Editing a minibinder against a STAS domain-containing protein

Our target was a STAS domain-containing protein, and the chain we used may represent just one domain of it. The site was a largely helical surface that mixed hydrophobic side chains with polar and charged ones.

The target sequence: MTPTTSGDVLTTSGGTRWTMRGEIDAAVQARREDELLRIAQSANERIHVDLGEVTFMDSGGLRLLYHAATAGSGAPVLERVPRRVRDLLELSGVVDLFELADDPTDEDSA

The starting minibinder, 85 residues long: SRRRELGYELLRRFIRAIKGMPPETFREAIEEFGDFHLQIFRDDMDPEEVEEAVEEILDEFDDLSEELLREIRREVREVIRRRRQ

Predicted structure:
């Protein structure tokens, strides 16, 4: 019913850089999934996903990351991964689909 | 298909990760991530096929507790019920 959400995914660099922000949930999945899958399928290089502004993620957000991993060109690089998102990836069993960038300044900012 | 094969592999990894957890912990994990894993199957399967696929994977393990089996089966039924909307 309501199409508006507080979360979104911005794509730049011809689709190889994704910036996620806010609450990445089932509403974002429903709105963005088809386009992001198409973008991932067309990517000619690894997708980089900036997660530093993500405040919440559930199975909907995981689904979007899953598409980047399975449709894209190699394991996506996840940047500025909030602790809670990292825990989500590890518990869901999918963390090995990604490469988590090591950024010494961001582990406690989410 | 490729999606189906990956769905099987990811669900196996999930079950392998949670099967040694205490009941309160794996219950939370199933509530959080069950829909995600089952959505991967639903890309390529109807609801009845999903239930069968999950049972095939459960049968691959010989060390799952009755409580874990019950929680997984409950989640599968709930996801299938939501899809019929």
């Amino acid at each position: 019913m309501t199409p508006t959400t507080s979360g979104d995914v911005l794509t730049t660099s011809g689709g190889t850089r994704w910036t996620m922000r806010g609450e990445i949930d089932a509403a974002v999945q429903a709105r963005r999934e088809d386009e992001l899958l198409r973008i991932a399928q067309s990517a000619n290089e690894r997708i980089h996903v900036d997660l530093g502004e993500v405040t919440f993620m559930d199975s909907g957000g995981l689904r979007l990351l899953y598409h980047a991993a399975t449709a894209g060109s190699g394991a996506p690089v996840l940047e500025r991964v909030p602790r809670r998102v990292r825990d989500l990836l590890e518990l869901s069993g999918v963390v090995d689909l990604f490469e988590l960038a090591d950024d010494p300044t961001d582990e406690d900012s989410a | 298909s490729r999606r189906r094969e990956l769905g099987y592999e990811l669900l196996r990894r999930f079950i392998r990760a949670i099967k040694g957890m205490p009941p309160e912990t794996f219950r939370e994990a199933i509530e959080e991530f069950g829909d995600f894993h089952l959505q991967i199957f639903r890309d390529d399967m109807d609801p009845e096929e999903v239930e069968e696929a999950v049972e095939e994977i459960l049968d691959e393990f010989d060390d799952l507790s009755e409580e874990l089996l019950r929680e997984i089966r409950r989640e599968v039924r709930e996801v299938i019920r939501r899809r019929r909307q």

One stretch of the site included target residues S59, L62, R63, Y66 and T70, and another ran from L88 to L97. The binder met them with its first two helices. All the structures were computed, and every gain or loss in binding was a prediction rather than a measurement. A script chose the edits, always in the binder, and each variant was compared with the best design so far, which I'll call the parent.

We began with L6I+D43T. In the binder's first helix, L6 rested against target Y66 and T70, while in the second, D43 formed a salt bridge with target R63. Predicted binding was greatly reduced, and the starting design remained the parent. The variant could not be placed reliably on the target. Threonine lacks the charge for a salt bridge, and isoleucine branches closer to the backbone than leucine, so either edit might have been responsible.

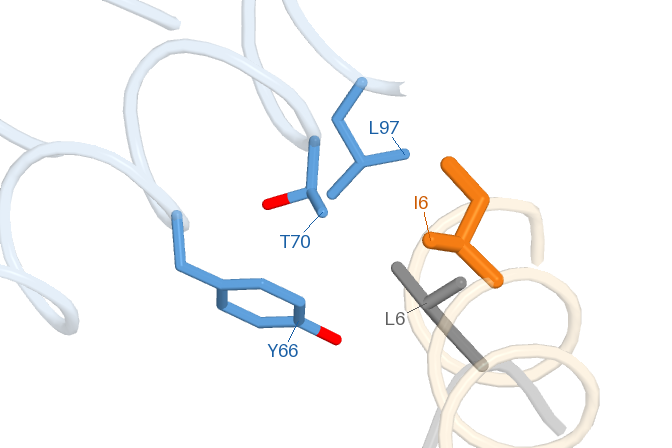
L6I, with the old side chain in gray, the new one in orange, and target Y66, T70 and L97 in blue. Throughout, dashed lines are the polar contacts of just the one model drawn; some don't hold up in repeat predictions, and the text doesn't count them.

Next came E32L+I40S, both in the second helix. Binder E32 only grazed target S59 and L88, and I40 lay against target Y66. The calculation strongly favored this variant, which became the parent. The new leucine nestled among target S59, L62, L88, L91 and S92, taking over several contacts from binder F33, while the serine hydrogen-bonded to target R63. A leucine-rich patch probably suited a hydrocarbon better than a carboxylate, which is costly to remove from water, though the two edits were not tested separately.

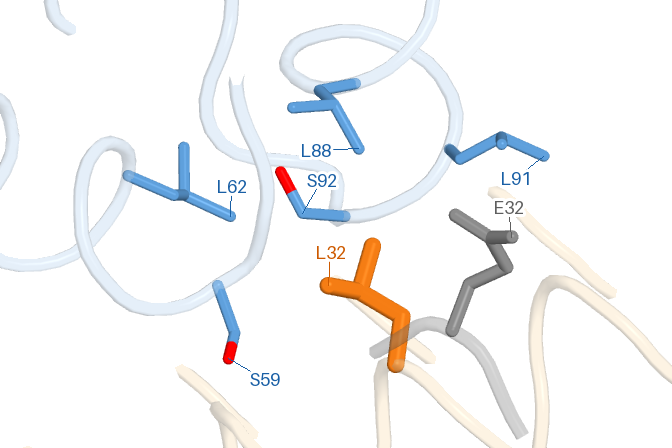
E32L among target S59, L62, L88, L91 and S92.

R13Y+F14N+D35S replaced an arginine that touched target G93 and L97 and formed a salt bridge with D96. Binder F14 brushed target L91 and S92, and binder D35 brushed target S59. The variant scored far below the parent and was dropped. No dependable arrangement of the complex emerged. Losing the arginine's contacts may have mattered, as may putting a small polar residue where an aromatic ring had been.

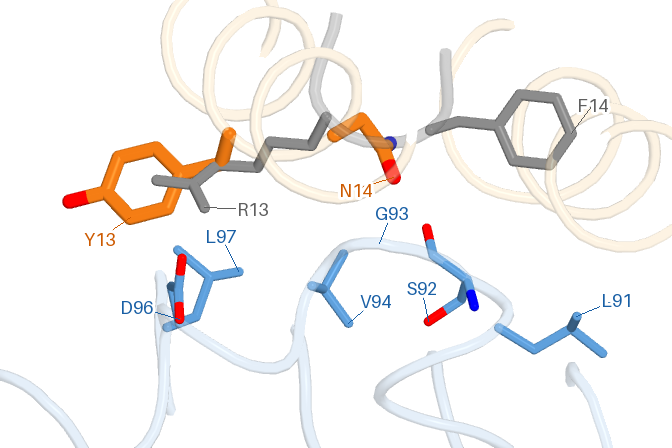
R13Y and F14N beside target L91, S92, G93, V94, D96 and L97.

In A17N+F33L, the first-helix alanine had only slight contact with target E90, L91 and G93, and the second-helix phenylalanine no longer touched the target consistently. Predicted binding improved, so both edits were carried forward. Binder N17 hydrogen-bonded to the backbone of target E90, and binder F14 settled against target S92, while L33 made no lasting contact. Asparagine's amide offered a bond that alanine's methyl could not, although the smaller residue at 33 may also have eased the packing.

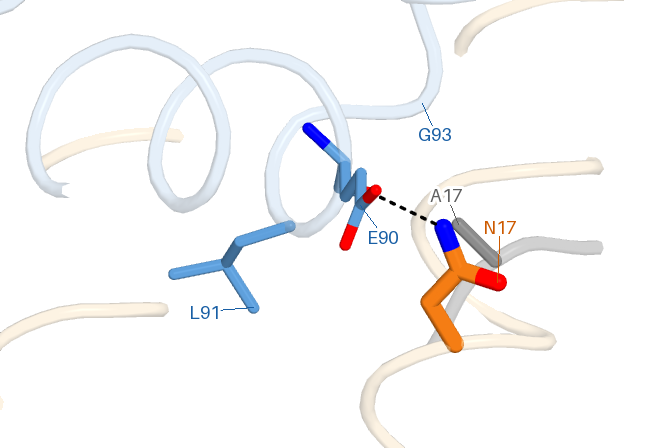
A17N near target E90, L91 and G93.

Then came I18L+H37Y+R42L. Binder I18 just reached target L91, H37 hydrogen-bonded to the backbone of target S92, and R42 had no regular partner on the target. The modelled interaction became much weaker, and the parent stayed. Tyrosine kept the backbone bond and leaned on S92, but binder F14 and L32 stopped packing there, and L32 also lost target L91. That rearrangement may have been costly, but it could not be traced to one edit.

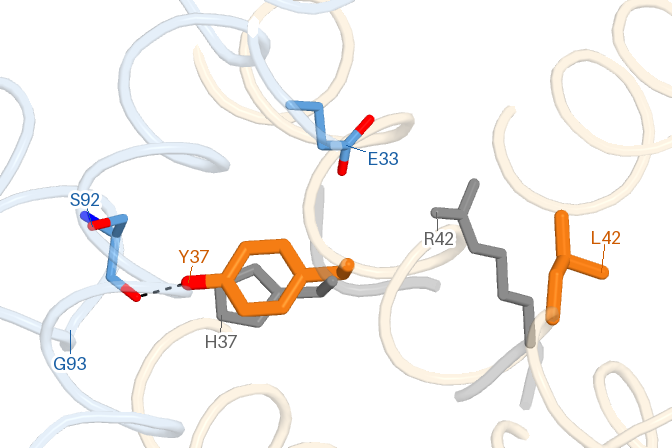
H37Y and R42L, shown with target E33, S92 and G93.

F14V+N17S+L32H changed three interface residues. F14 lay on target S92, N17 bonded to the backbone of target E90, and L32 sat against target L88, L91 and S92. This variant was expected to be a weaker binder and was set aside. Valine touched L91, and histidine contacted target S59, L88 and L91 while hydrogen-bonding to S92, but the serine lost the bond to E90. Plausibly, serine was too short, and histidine too polar for its leucine neighbors.

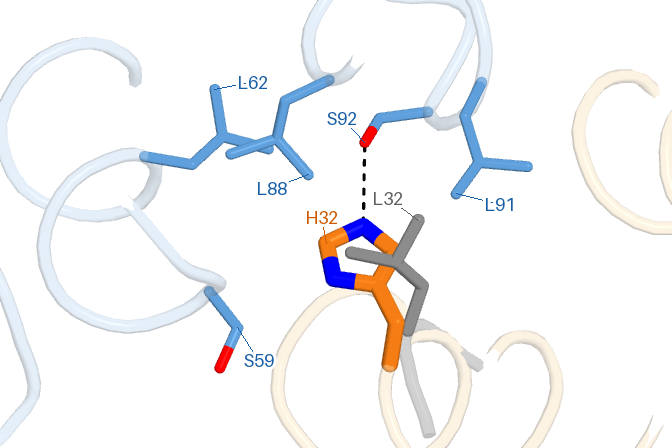
L32H with target S59, L62, L88, L91 and S92.

L32T+F36M altered that same leucine, along with a phenylalanine that spread across target L62, R63, Y66 and V94. The calculation strongly disfavored the pair, and neither was kept. Threonine only skimmed target S59 and L88, whereas methionine still reached target S59, L62, Y66 and V94. A short polar side chain probably left the leucine patch poorly covered, and flexible methionine may have been a poor substitute for a broad, rigid ring.

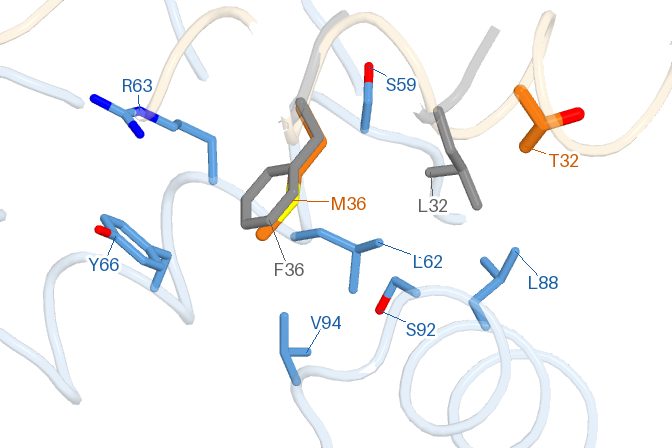
F36M and L32T against target S59, L62, R63, Y66, L88, S92 and V94.

G7I+D44V+R74E involved the first, second and fourth helices, at positions without sustained target contact. The variant scored above the parent and replaced it. Of the new residues, only I7 reached the target, lightly touching Y66. Elsewhere, binder R13 and N17 gained hydrogen bonds to the backbones of target G93 and L91, respectively, and binder L6 shifted from target Y66 to L97, although L10 and L32 lost some packing. Replacing a flexible glycine might have steadied the first helix, but the edited residues' own contacts did not explain the gain.

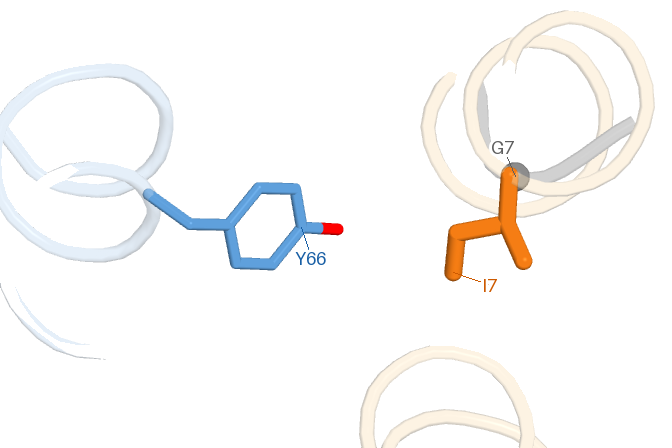
G7I next to target Y66.

In F26Q+D35P+E75V, only D35 had been touching the target, and then only faintly, at S59. Predicted binding was essentially unchanged, so the parent was retained. Proline sat more closely against target S59, and the other two positions stayed out of the interface. Proline often disrupts helices, but the calculation appeared to tolerate it here.

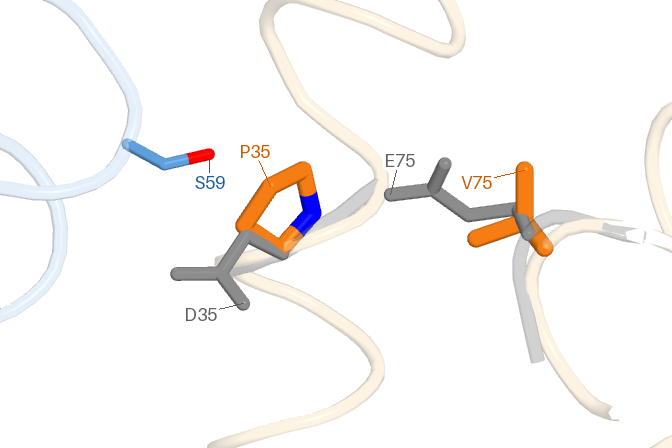
D35P and E75V, with target S59.

D35P+H37Y+F41M again replaced the aspartate near target S59, together with the histidine bonded to the backbone of target S92 and a phenylalanine outside the interface. It scored about level with the parent and was not adopted. Proline contacted S59, and tyrosine kept the backbone bond while packing against S92, which binder F14 again lost. Tyrosine at 37 was thus tolerable in this setting, suggesting that its earlier result depended on the accompanying edits or on the earlier parent.

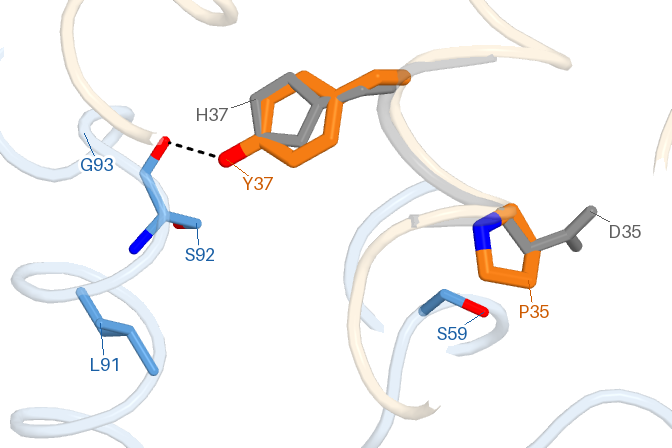
H37Y and D35P alongside target S59, L91, S92 and G93.

R3E+N17K lay along the first helix, where R3 rested on target T70 and N17 hydrogen-bonded to the backbones of target E90 and L91. The modelled interaction weakened, and the edits were discarded. Glutamate merely grazed target Y66, while lysine lay against L91 without either backbone bond. As with serine earlier, this suggested that asparagine's reach and geometry mattered, although losing the T70 contact could also have contributed.

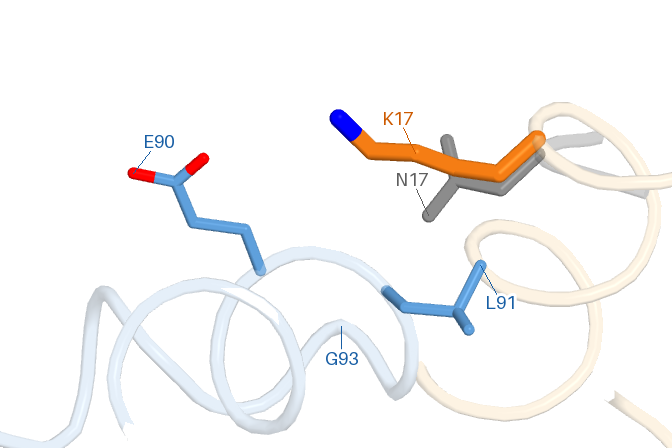
N17K beside target E90, L91 and G93.

L32R+L33F+S40I took us to the second helix. In this parent, L32 touched target D58 and L88 and bonded through its backbone to S59. L33 by now sat against target L88, L91 and S92, and S40 bonded to target R63 and touched Y66. Predicted binding was reduced, leaving the parent in place. Arginine traded the leucine's contacts for a hydrogen bond to the backbone of target M57, phenylalanine kept the same partners, and isoleucine retained only Y66. The lost packing at 32 and the lost hydrogen bond at 40 were both plausible costs.

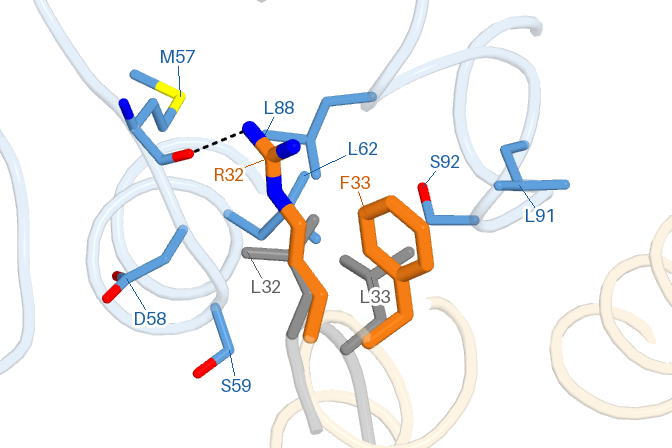
L33F and L32R with target M57, D58, S59, L62, L88, L91 and S92.

Y8E+D59G changed residues in the binder's first and third helices, neither in regular contact with the target. The calculation had no clear preference, and the parent stood. Neither replacement engaged the target, consistent with these positions contributing little to the interface.

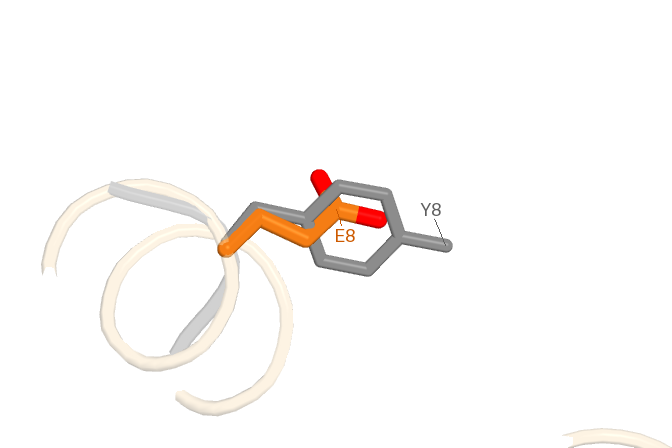
Y8E, with no target residue near enough to be drawn.

I7N+L32V replaced the isoleucine that brushed target Y66 and the leucine beside target D58, S59 and L88. Predicted binding stayed about the same, and the edits were not carried forward. Asparagine hydrogen-bonded to Y66, and binder L10 regained its packing there. Valine kept a backbone hydrogen bond to S59 but lost the leucine's packing. Either a smaller hydrophobic residue was adequate at 32, or the gains around Y66 offset its cost.

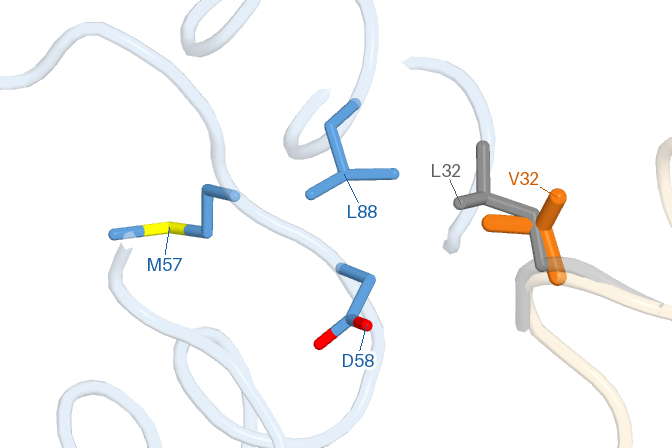
L32V near target M57, D58 and L88.

With L33Y+F36L+S40D, the affected residues spanned the site. L33 contacted target L88, L91 and S92, F36 covered target S59, L62, R63, Y66 and V94, and S40 met target R63 and Y66. The variant was expected to be a far weaker binder and was rejected. Tyrosine scarcely reached S92, leucine lost S59, and several first-helix contacts shifted. Aspartate formed a salt bridge with R63 and a hydrogen bond to Y66, but these apparently could not make up for the disturbed packing.

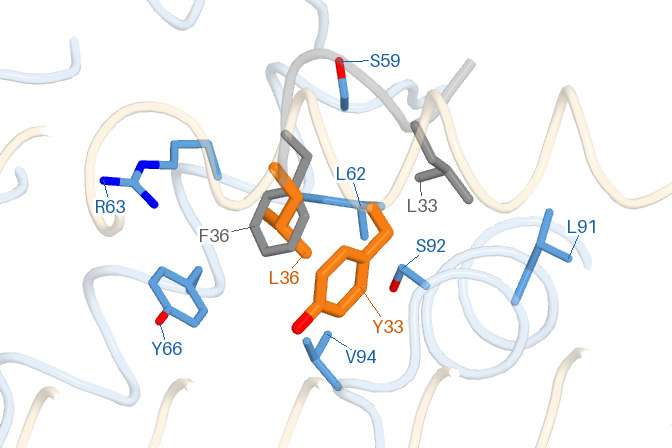
F36L and L33Y among target S59, L62, R63, Y66, L91, S92 and V94.

R3E+S40Q replaced the arginine on target T70 and the serine that bonded to target R63 and touched Y66. It scored below the parent, which was kept. Glutamate made no persistent target contact. Glutamine preserved the bond to R63 and lay against both R63 and Y66, but binder Q39 lost its own bond to R63, and binder L6 lost target L97. The longer side chain may have competed with its neighbor, though R3E, present in both this and an earlier disfavored variant, was just as plausible a cause.

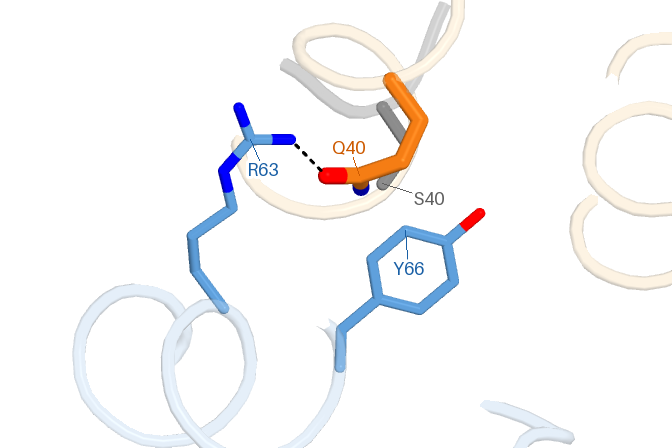
S40Q beside target R63 and Y66.

The best design overall therefore carried G7I+A17N+E32L+F33L+I40S+D44V+R74E. Its predicted binding was greatly improved over the start, and its interface was modelled with confidence.

The final sequence: SRRRELIYELLRRFIRNIKGMPPETFREAIELLGDFHLQSFRDVMDPEEVEEAVEEILDEFDDLSEELLREIREEVREVIRRRRQ

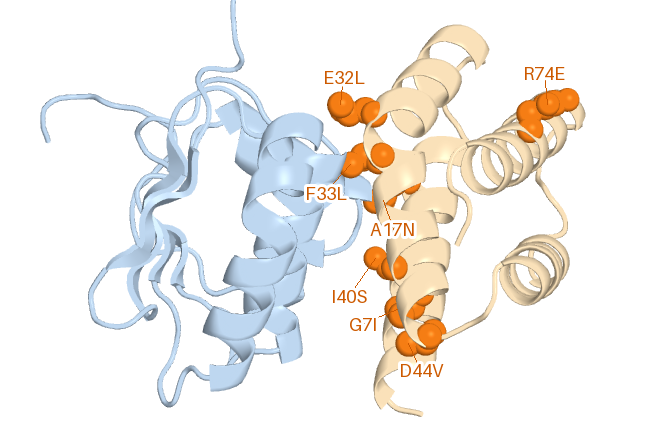
The final complex, with the target in pale blue, the binder in pale orange, and side chains that differ from the start as orange spheres.

So what did this target want from a binder? Because the edits came in groups, the preferences at single positions remained inferences. The predictions favored a hydrophobic center on the binder's second helix: leucines at 32 and 33 for the patch around target L88, L91 and S92, and phenylalanine at 36 across target L62, Y66 and V94. Beside it they favored polar partners for target R63, namely binder Q39, a small serine at 40 and a negative charge at 43, while binder H37 bonded to the backbone of target S92. On the first helix, the favored design used L6, L10 and F14 for packing, R3 against target T70, and R13 and N17 for hydrogen bonds to the target's backbone.

The predictions tolerated combinations containing valine at 32, proline at 35 or tyrosine at 37. The combinations they disfavored, and so the ones to avoid, included those that put polar or charged residues at 32, aromatic rings at 33 or glutamate at 3, removed the ring at 36, or gave up the polar contacts of binder positions 13, 17 and 43.